Mutational analysis of a minibinder designed against a universal stress protein

The starting design was a 63-residue minibinder whose first strand paired with a strand of its target, a universal stress protein from Burkholderiales. The structures and effects described here were computed rather than measured, and real binding may differ.

Target sequence: MYQHILVPLDGSATADRGLREAVQLAAERKSKLRLLHVIDDFPMLMEMSSVSSFDASMRKVREYGEDVLSKAQAAAAAADVQAETVLREVTQGRIADILIDEARSSGCDLIVMGTHGRRGFSRMALGSDADLVVRQSPVPVLLVRNDPQQS

Starting binder sequence: EEEVIYTFYDPDRDLWVYVIDDDGKLYLEVYYENEDEPYRFYLDPDLSEEEILRALIEFMRSL

The predicted pose of the binder on its target:
């Protein structure tokens, strides 16, 4: 149980906190990670760019995504945790759909992701992406919420 | 002031589990489908972050 863990990443501190917890869990359980970055800039860049500037912009976005994944994989390796990386692009639909599809197709049995918590809000209140993932996920979801030291 | 550290959702059981730190009182709060009130299970307040996550995972495995 919890042997193949999907970890969505975007380079934010919130996502990196999710990564830290996933690495810790995987190290203890001898699990492997699937590190996922989703590029969602495609529709905006298509509308706002010339053909040549679009290609240059997409290269930079992909390079950023590869860098995020490379750093995350290095962090997992430092803890002796096996991690594979996947870069996906959204051309249609939502990031949550890509996350669910990836979890299903790769055989992940847990999703671990960081989310923002909001003080003074219901403990059941979630950001839109986290809410969509939880509502549609075929596997358990561990959300790493805000802690007092980061807010 | 309470802080939610973790939220765990299990779709097979339609079960929500929250790990909460409320002014040093650390506990799991478990919401079962079709129950009016959650169940609360207190944890040792001196647990490290690693130990808290381990406790949550062991709870989910015990169900």
């Amino acid at each position: 149980m919890y042997q193949h863990i999907l970890v969505p990443l975007d380079g934010s501190a919130t996502a990196d906190r999710g990564l830290r917890e996933a690495v810790q869990l995987a190290a203890e359980r001898k699990s492997k990670l699937r590190l996922l970055h989703v590029i969602d800039d495609f529709p905006m860049l298509m509308e706002m760019s010339s053909v040549s500037s679009f290609d240059a912009s997409m290269r930079k976005v992909r390079e950023y995504g590869e860098d995020v994944l490379s750093k995350a994989q290095a962090a997992a390796a430092a803890a002796d945790v096996q991690a594979e990386t996947v870069l996906r692009e959204v051309t249609q639909g939502r990031i949550a759909d890509i996350l669910i599809d990836e979890a299903r197709s790769s055989g992940c049995d847990l999703i671990v992701m960081g989310t923002h918590g909001r003080r003074g809000f219901s403990r059941m209140a979630l950001g839109s992406d986290a809410d969509l993932v939880v509502r549609q996920s075929p596997v358990p979801v561990l959300l790493v919420r805000n802690d007092p030291q980061q807010s | 002031e309470e802080e939610v550290i973790y939220t765990f959702y299990d779709p097979d059981r339609d079960l929500w589990v929250y790990v909460i730190d409320d002014d040093g009182k650390l506990y799991l709060e478990v919401y079962y489908e079709n129950e009016d009130e959650p169940y609360r299970f207190y944890l040792d307040p001196d647990l490290s972050e690693e130990e808290i996550l381990r406790a949550l995972i062991e709870f989910m495995r015990s169900l």

Binder Ile5, Thr7 and Tyr9 made backbone hydrogen bonds to target Arg145, Leu143 and Val141, respectively. The binder's sheet also met the target loop carrying Arg119, Arg123 and Met124, while its helix lay against target Tyr2, Gln24, Leu25, Glu28 and Arg29.

The first variant was p.Glu2Asn/p.Asp10Glu. Binder Glu2, in the N-terminal loop, had formed a salt bridge with target Arg123, and Asp10, on the first strand, had grazed target Pro140. Compared with the starting design, the pair produced looser predicted binding. Asn2 only brushed target residues 120 to 122, while Glu10 rested on Pro140. The lost charge pair may have contributed, but neither mutation was tested alone.

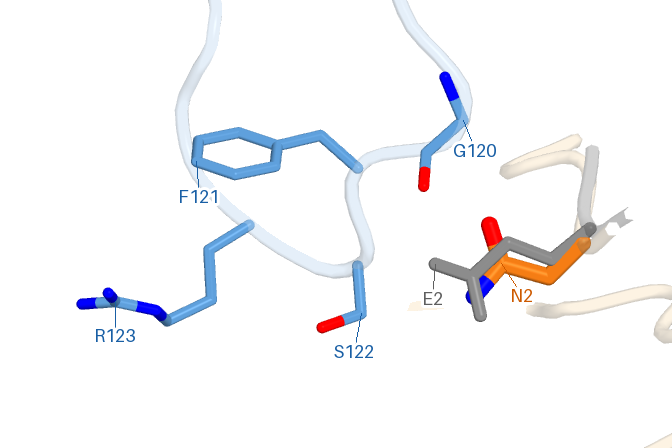
Binder p.Glu2Asn beside target Gly120, Phe121, Ser122 and Arg123, with the old side chain gray, the new one orange and target residues blue. Throughout, dashed lines are the polar contacts of just the one model drawn; the text counts only contacts that most of the models share.

In p.Glu3Arg/p.Thr7Glu, both sites lay on the binder's first strand. Glu3 had paired with target Arg119, and Thr7 had lain against target Leu143 and hydrogen-bonded to Arg145. Adopting these mutations was predicted to bring a loss of binding. Glu7 kept the strand pairing and formed a salt bridge with target Arg145, but Arg3 hardly reached Arg119. A positive charge near that arginine, or glutamate's weaker preference for strands, may have outweighed the new bridge.

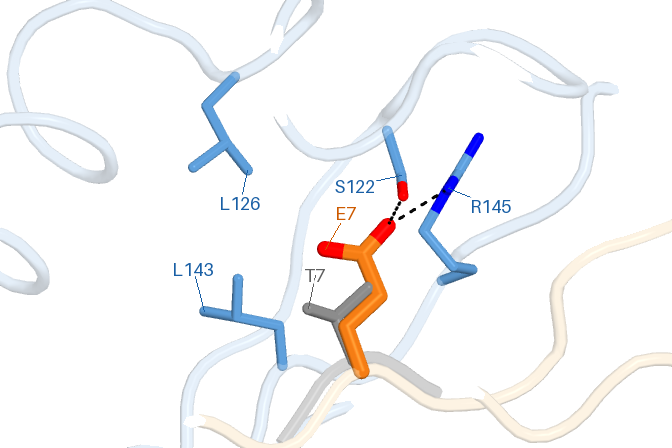
Binder p.Thr7Glu with target Leu143 and Arg145.

The p.Tyr6Ala/p.Tyr18Gln variant replaced two binder tyrosines. Tyr6 had hydrogen-bonded to target Glu21 and covered Leu142 and Val144, while Tyr18, on the second strand, had rested on target Met124. The modelled interaction lost much of its strength against the starting design. Ala6 made only faint contact, and Gln18 hydrogen-bonded to the backbone of target Phe121. Removing both rings probably left nonpolar target surface poorly covered.

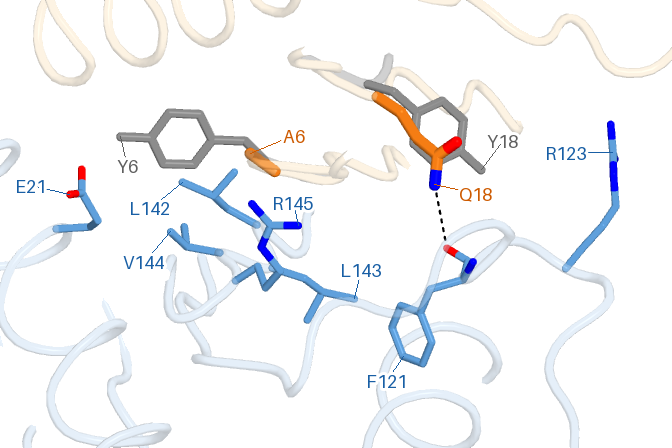
Binder p.Tyr6Ala/p.Tyr18Gln with target Glu21, Phe121, Leu142 and Val144.

On the binder's third strand, p.Glu29His/p.Tyr31Phe altered a glutamate that had paired with target Arg123 and a tyrosine that had leaned on target Met124. Predicted affinity came out behind that of the starting design. Neither new residue held a steady contact. Since phenylalanine retains the ring, the missing hydroxyl may have mattered, although the salt bridge disappeared at the same time.

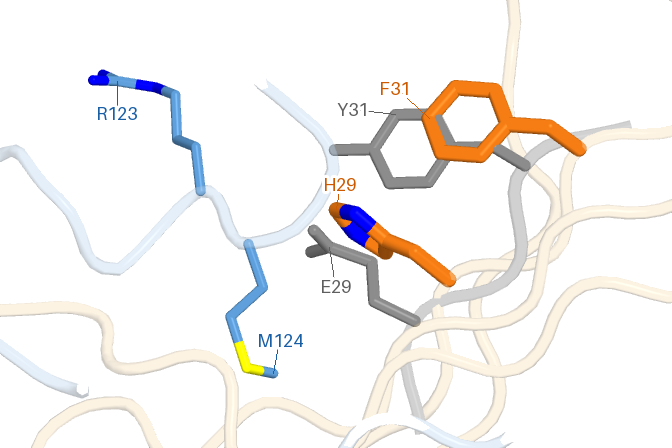
Binder p.Glu29His/p.Tyr31Phe with target Arg123 and Met124.

In p.Tyr27Met/p.Ile57Glu/p.Glu58Asp, the binder's helical Ile57 had sat against target Tyr2 and Leu25, whereas Tyr27 and Glu58 had only skimmed target Arg123 and Arg29, respectively. The variant showed greatly reduced binding in the model. Glu57 formed a salt bridge with target Arg29, and Met27 and Asp58 had no lasting partners. The bridge was probably a poor exchange for hydrophobic packing beneath the helix.

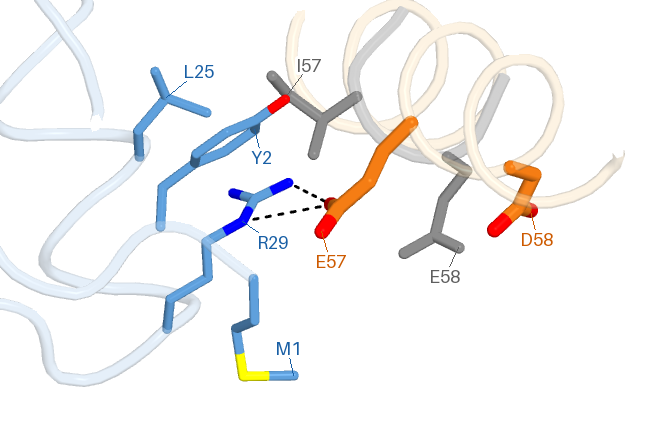
Binder p.Ile57Glu/p.Glu58Asp with target Tyr2, Leu25 and Arg29.

The p.Pro11Ala/p.Arg61Gln variant changed a binder loop proline that had contacted target Val139 and Pro140, and a helical arginine that had lain against the like-charged target Arg29. Together they produced looser predicted binding than the starting design. Gln61 hydrogen-bonded to target Arg29 and touched Met1 and Tyr2, but Ala11 lost contact. Losing proline's packing and rigidity plausibly cost more than relieving the repulsion gained.

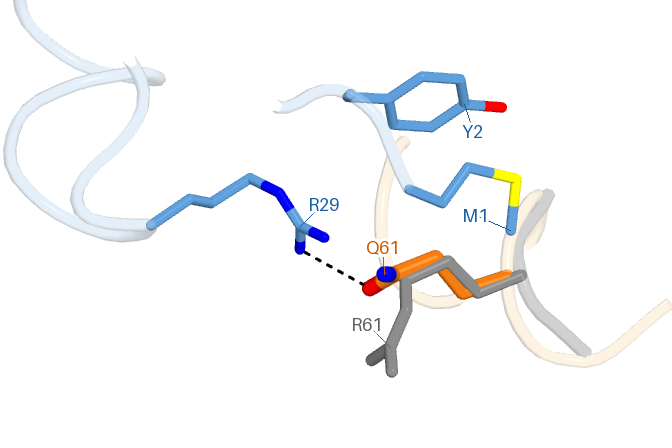
Binder p.Arg61Gln with target Met1, Tyr2 and Arg29.

Next came p.Glu3Met/p.Phe8Leu/p.Ile57Val. Binder Glu3 had paired with target Arg119, Phe8 had reached from the first strand to target Tyr2, Leu110, Pro140 and Leu142, and Ile57 had met target Tyr2 and Leu25. The expected result was essentially no change in binding, and the starting design was retained. Met3 lay against target Arg145, Leu8 against Leu142, and Val57 against Tyr2 and Arg29. Smaller hydrophobic side chains apparently sufficed at binder positions 8 and 57.

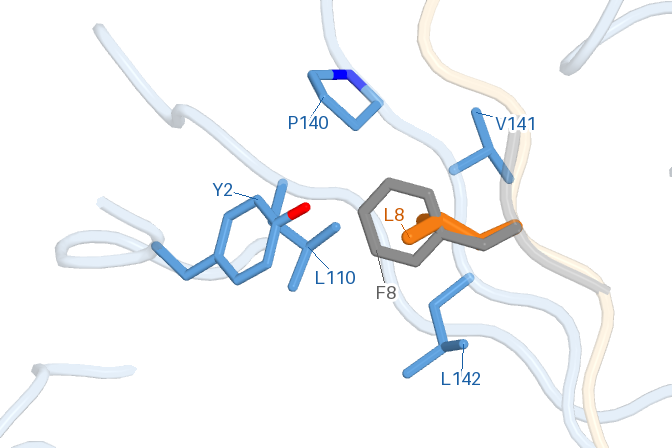
Binder p.Phe8Leu with target Tyr2, Leu110, Pro140 and Leu142.

The p.Glu2Gly/p.Tyr31Phe variant revisited binder Glu2, a partner of target Arg123, and binder Tyr31, which had touched target Met124. Its computed interaction lost strength against the starting design. Neither replacement engaged the target consistently, although binder Glu3 gained a salt bridge to target Arg145. Both variants containing Phe31 had now fallen behind, suggesting a role for the hydroxyl without isolating it.

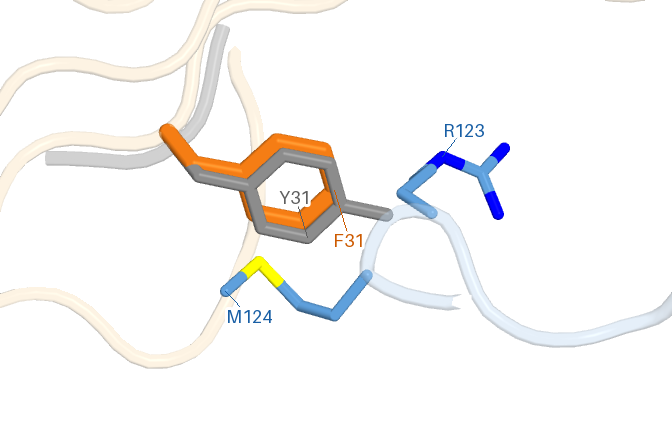
Binder p.Tyr31Phe with target Arg123 and Met124.

In p.Phe8Leu/p.Tyr9His/p.Arg61Glu, binder Phe8 had covered the patch around target Leu142, Tyr9 had rested on target Val134, and Arg61 had faced target Arg29. Predicted affinity came out ahead, and this variant became the best design so far, with all three mutations carried forward. Leu8 kept the contact with target Leu142. His9 preserved the strand pairing and packing and added a hydrogen bond to the backbone of target Val134. Glu61 touched target Met1 and turned the repulsion with Arg29 into a salt bridge. Because Leu8 had also appeared in a neutral variant, the new polar interactions were the likelier sources of the gain.

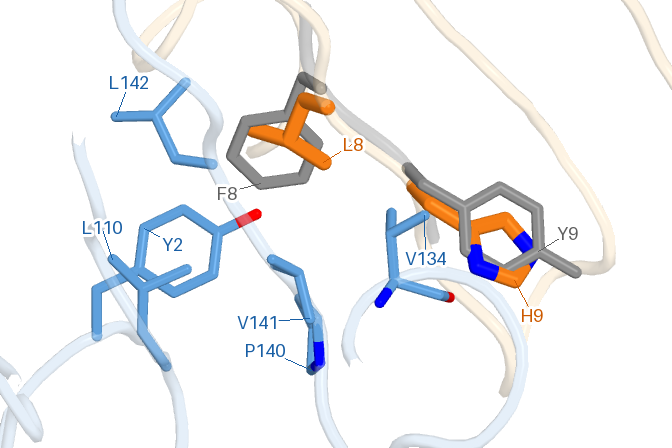
Binder p.Phe8Leu/p.Tyr9His with target Val134, Val141 and Leu142.

On this background, p.Glu1His/p.Glu2Tyr/p.Glu29Gln removed three acidic binder residues. Glu1 had grazed target Arg119, and Glu2 and Glu29 had each paired with target Arg123. The variant showed roughly unchanged predicted binding and was not kept. Tyr2 of the binder brushed target Arg119, while His1 and Gln29 found no stable partners. The bridges to Arg123 thus seemed dispensable here, perhaps because water competes for exposed charges, and their loss alone was a doubtful explanation for the earlier declines.

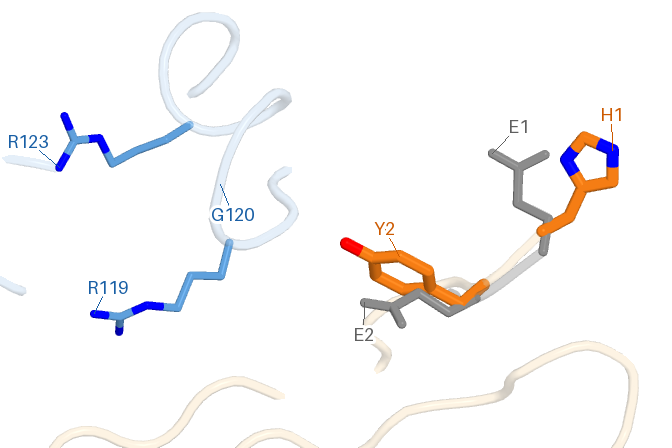
Binder p.Glu1His/p.Glu2Tyr with target Arg119, Gly120 and Arg123.

In p.Ile5Val/p.Leu8Ala/p.Glu61Tyr, binder Ile5 had bonded through its backbone to target Arg145, Leu8 had contacted target Leu142, and Glu61 had paired with target Arg29. Compared with the best design so far, these mutations produced far looser predicted binding. Val5 kept the backbone bond, but Ala8 scarcely reached the target strand. Tyr61 touched target Met1 and hydrogen-bonded to its backbone, leaving the Arg29 bridge broken. Both the undersized alanine and the missing charge probably contributed.

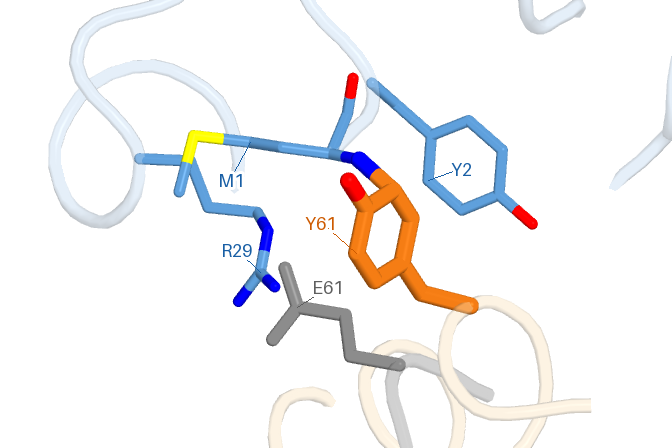
Binder p.Glu61Tyr with target Met1, Tyr2 and Arg29.

The p.Arg13Glu/p.Ile20Leu/p.Glu61Asn variant changed binder Arg13, in a loop, and Ile20, on the second strand, which had lightly touched target Met1 and Arg123, respectively. It also replaced Glu61, the partner of target Arg29. Taking on these mutations was predicted to cause a large loss of binding. Glu13 made no steady contact, Leu20 remained marginal, and Asn61 only skimmed target Met1 and Arg29. The broken salt bridge was the clearest change, though effects on the binder's fold could not be excluded.

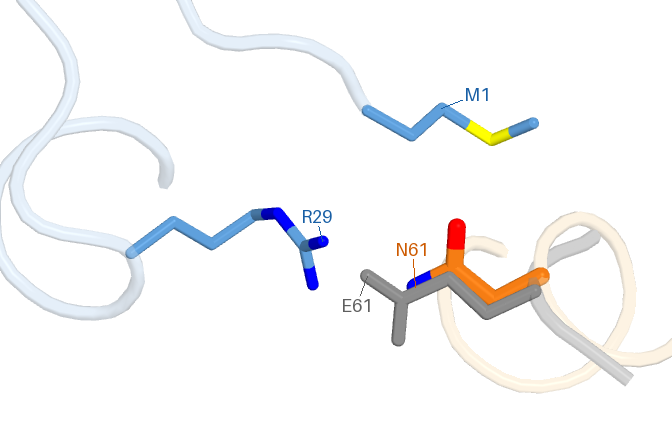
Binder p.Glu61Asn with target Met1 and Arg29.

In p.Ile20Asp/p.Leu56Ser, binder Ile20 had been in faint contact with target Arg123, and helical Leu56 with target Leu142. The modelled interaction was much weaker than that of the best design so far. Neither new residue reached the target reliably, and binder Ile57 lost contact with target Arg29. These small contact changes did not explain so large a drop; polar replacements may instead have disturbed the binder's hydrophobic core.

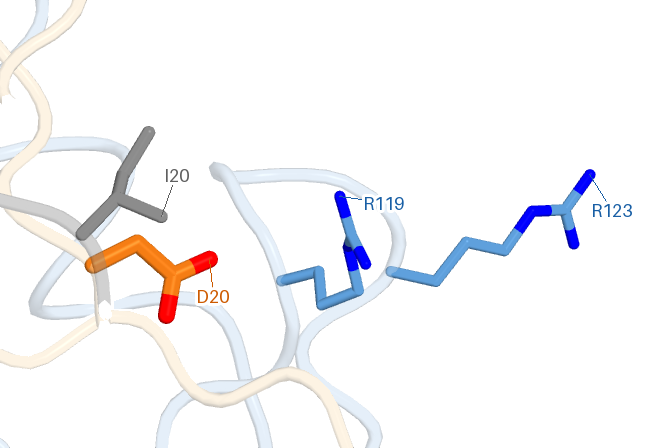
Binder p.Ile20Asp with target Arg119 and Arg123.

The p.Tyr6Met/p.Asp10Asn variant returned to the binder's first strand, where Tyr6 had engaged target Glu21, Leu142 and Val144, and Asp10 had grazed target Pro140. Its predicted affinity came out behind the best design so far. Asn10 stayed peripheral, and Met6 retained only the packing against target Val144. As with alanine earlier, the likely deficit was the loss of a broad ring bearing a hydrogen-bond donor.

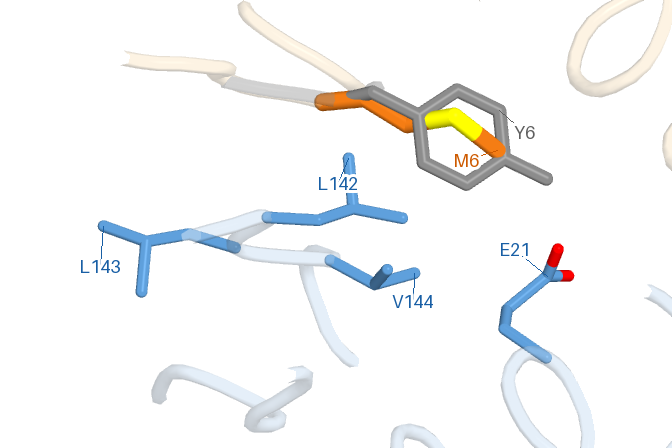
Binder p.Tyr6Met with target Glu21, Leu142 and Val144.

In p.Glu1Tyr/p.His9Phe/p.Glu61Pro, binder Glu1 had brushed target Arg119, His9 had hydrogen-bonded to the backbone of target Val134, and Glu61 had paired with target Arg29. The variant showed reduced computed binding. Tyr1 had no steady partner, Phe9 kept the packing and strand pairing but lost the side-chain hydrogen bond, and Pro61 touched only target Met1. The two polar interactions acquired together had been removed together, which probably explained the decline. Proline may also have frayed the helix end.

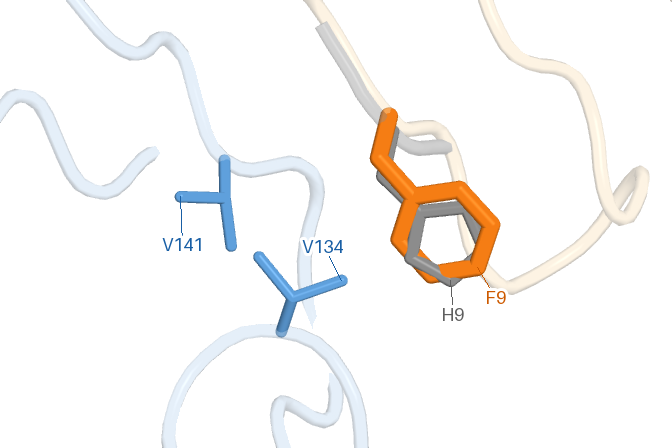
Binder p.His9Phe with target Val134 and Val141.

The p.Asp21Arg/p.Glu49Gln variant altered binder Asp21, a second-strand residue without steady target contact, and helical Glu49, which had paired with target Arg17 while lying near the like-charged target Glu21. Compared with the best design so far, the pair produced tighter predicted binding and was carried forward. Gln49 hydrogen-bonded to target Glu21 and Asn146, and binder Ile5 gained a backbone bond to Asn146. Replacing repulsion with hydrogen bonding was the likeliest cause, although binder Arg21, which remained out of contact, could have acted indirectly.

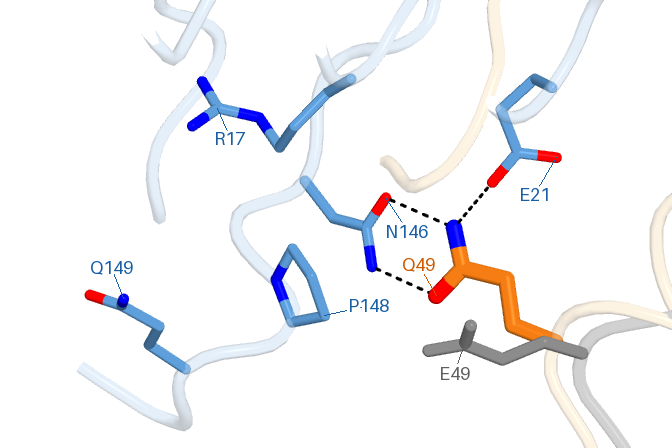
Binder p.Glu49Gln with target Arg17, Glu21 and Asn146.

The best design overall was therefore p.Phe8Leu/p.Tyr9His/p.Asp21Arg/p.Glu49Gln/p.Arg61Glu. It was predicted to bind far better than the starting design, with a confidently modelled interface.

Final binder sequence: EEEVIYTLHDPDRDLWVYVIRDDGKLYLEVYYENEDEPYRFYLDPDLSQEEILRALIEFMESL

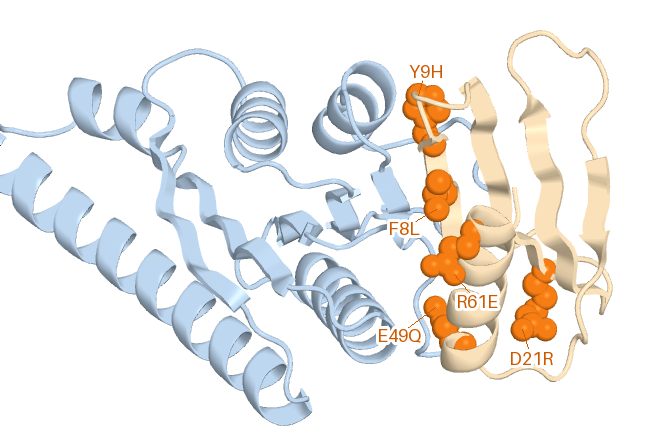
The final complex, with the target pale blue, the binder pale orange and the side chains that differ from the start as orange spheres.

Because mutations were always combined, the preferences at individual positions remained inferences. The predictions favored a binder strand paired through positions 5, 7 and 9 with target Val141 to Asn146. Along it, they favored tyrosine at 6 to cover target Leu142 and Val144 and bond to Glu21, leucine or phenylalanine at 8 over Leu142, and histidine at 9 to reach the Val134 backbone. They also favored keeping Thr7, Pro11, and Tyr18 and Tyr31 beside the target's Arg123 loop. On the binder helix, they favored a neutral amide at 49 near target Glu21, a branched hydrophobic residue at 57 against target Tyr2, and glutamate at 61 opposite target Arg29.

The predictions disfavored alanine at binder positions 6 and 8, polar residues at 20, 56 and 57, and like charges facing target Glu21, Arg29 or Arg119. Salt bridges to the target's Arg119 and Arg123 appeared replaceable, and a new bridge did not seem to compensate for lost hydrophobic packing.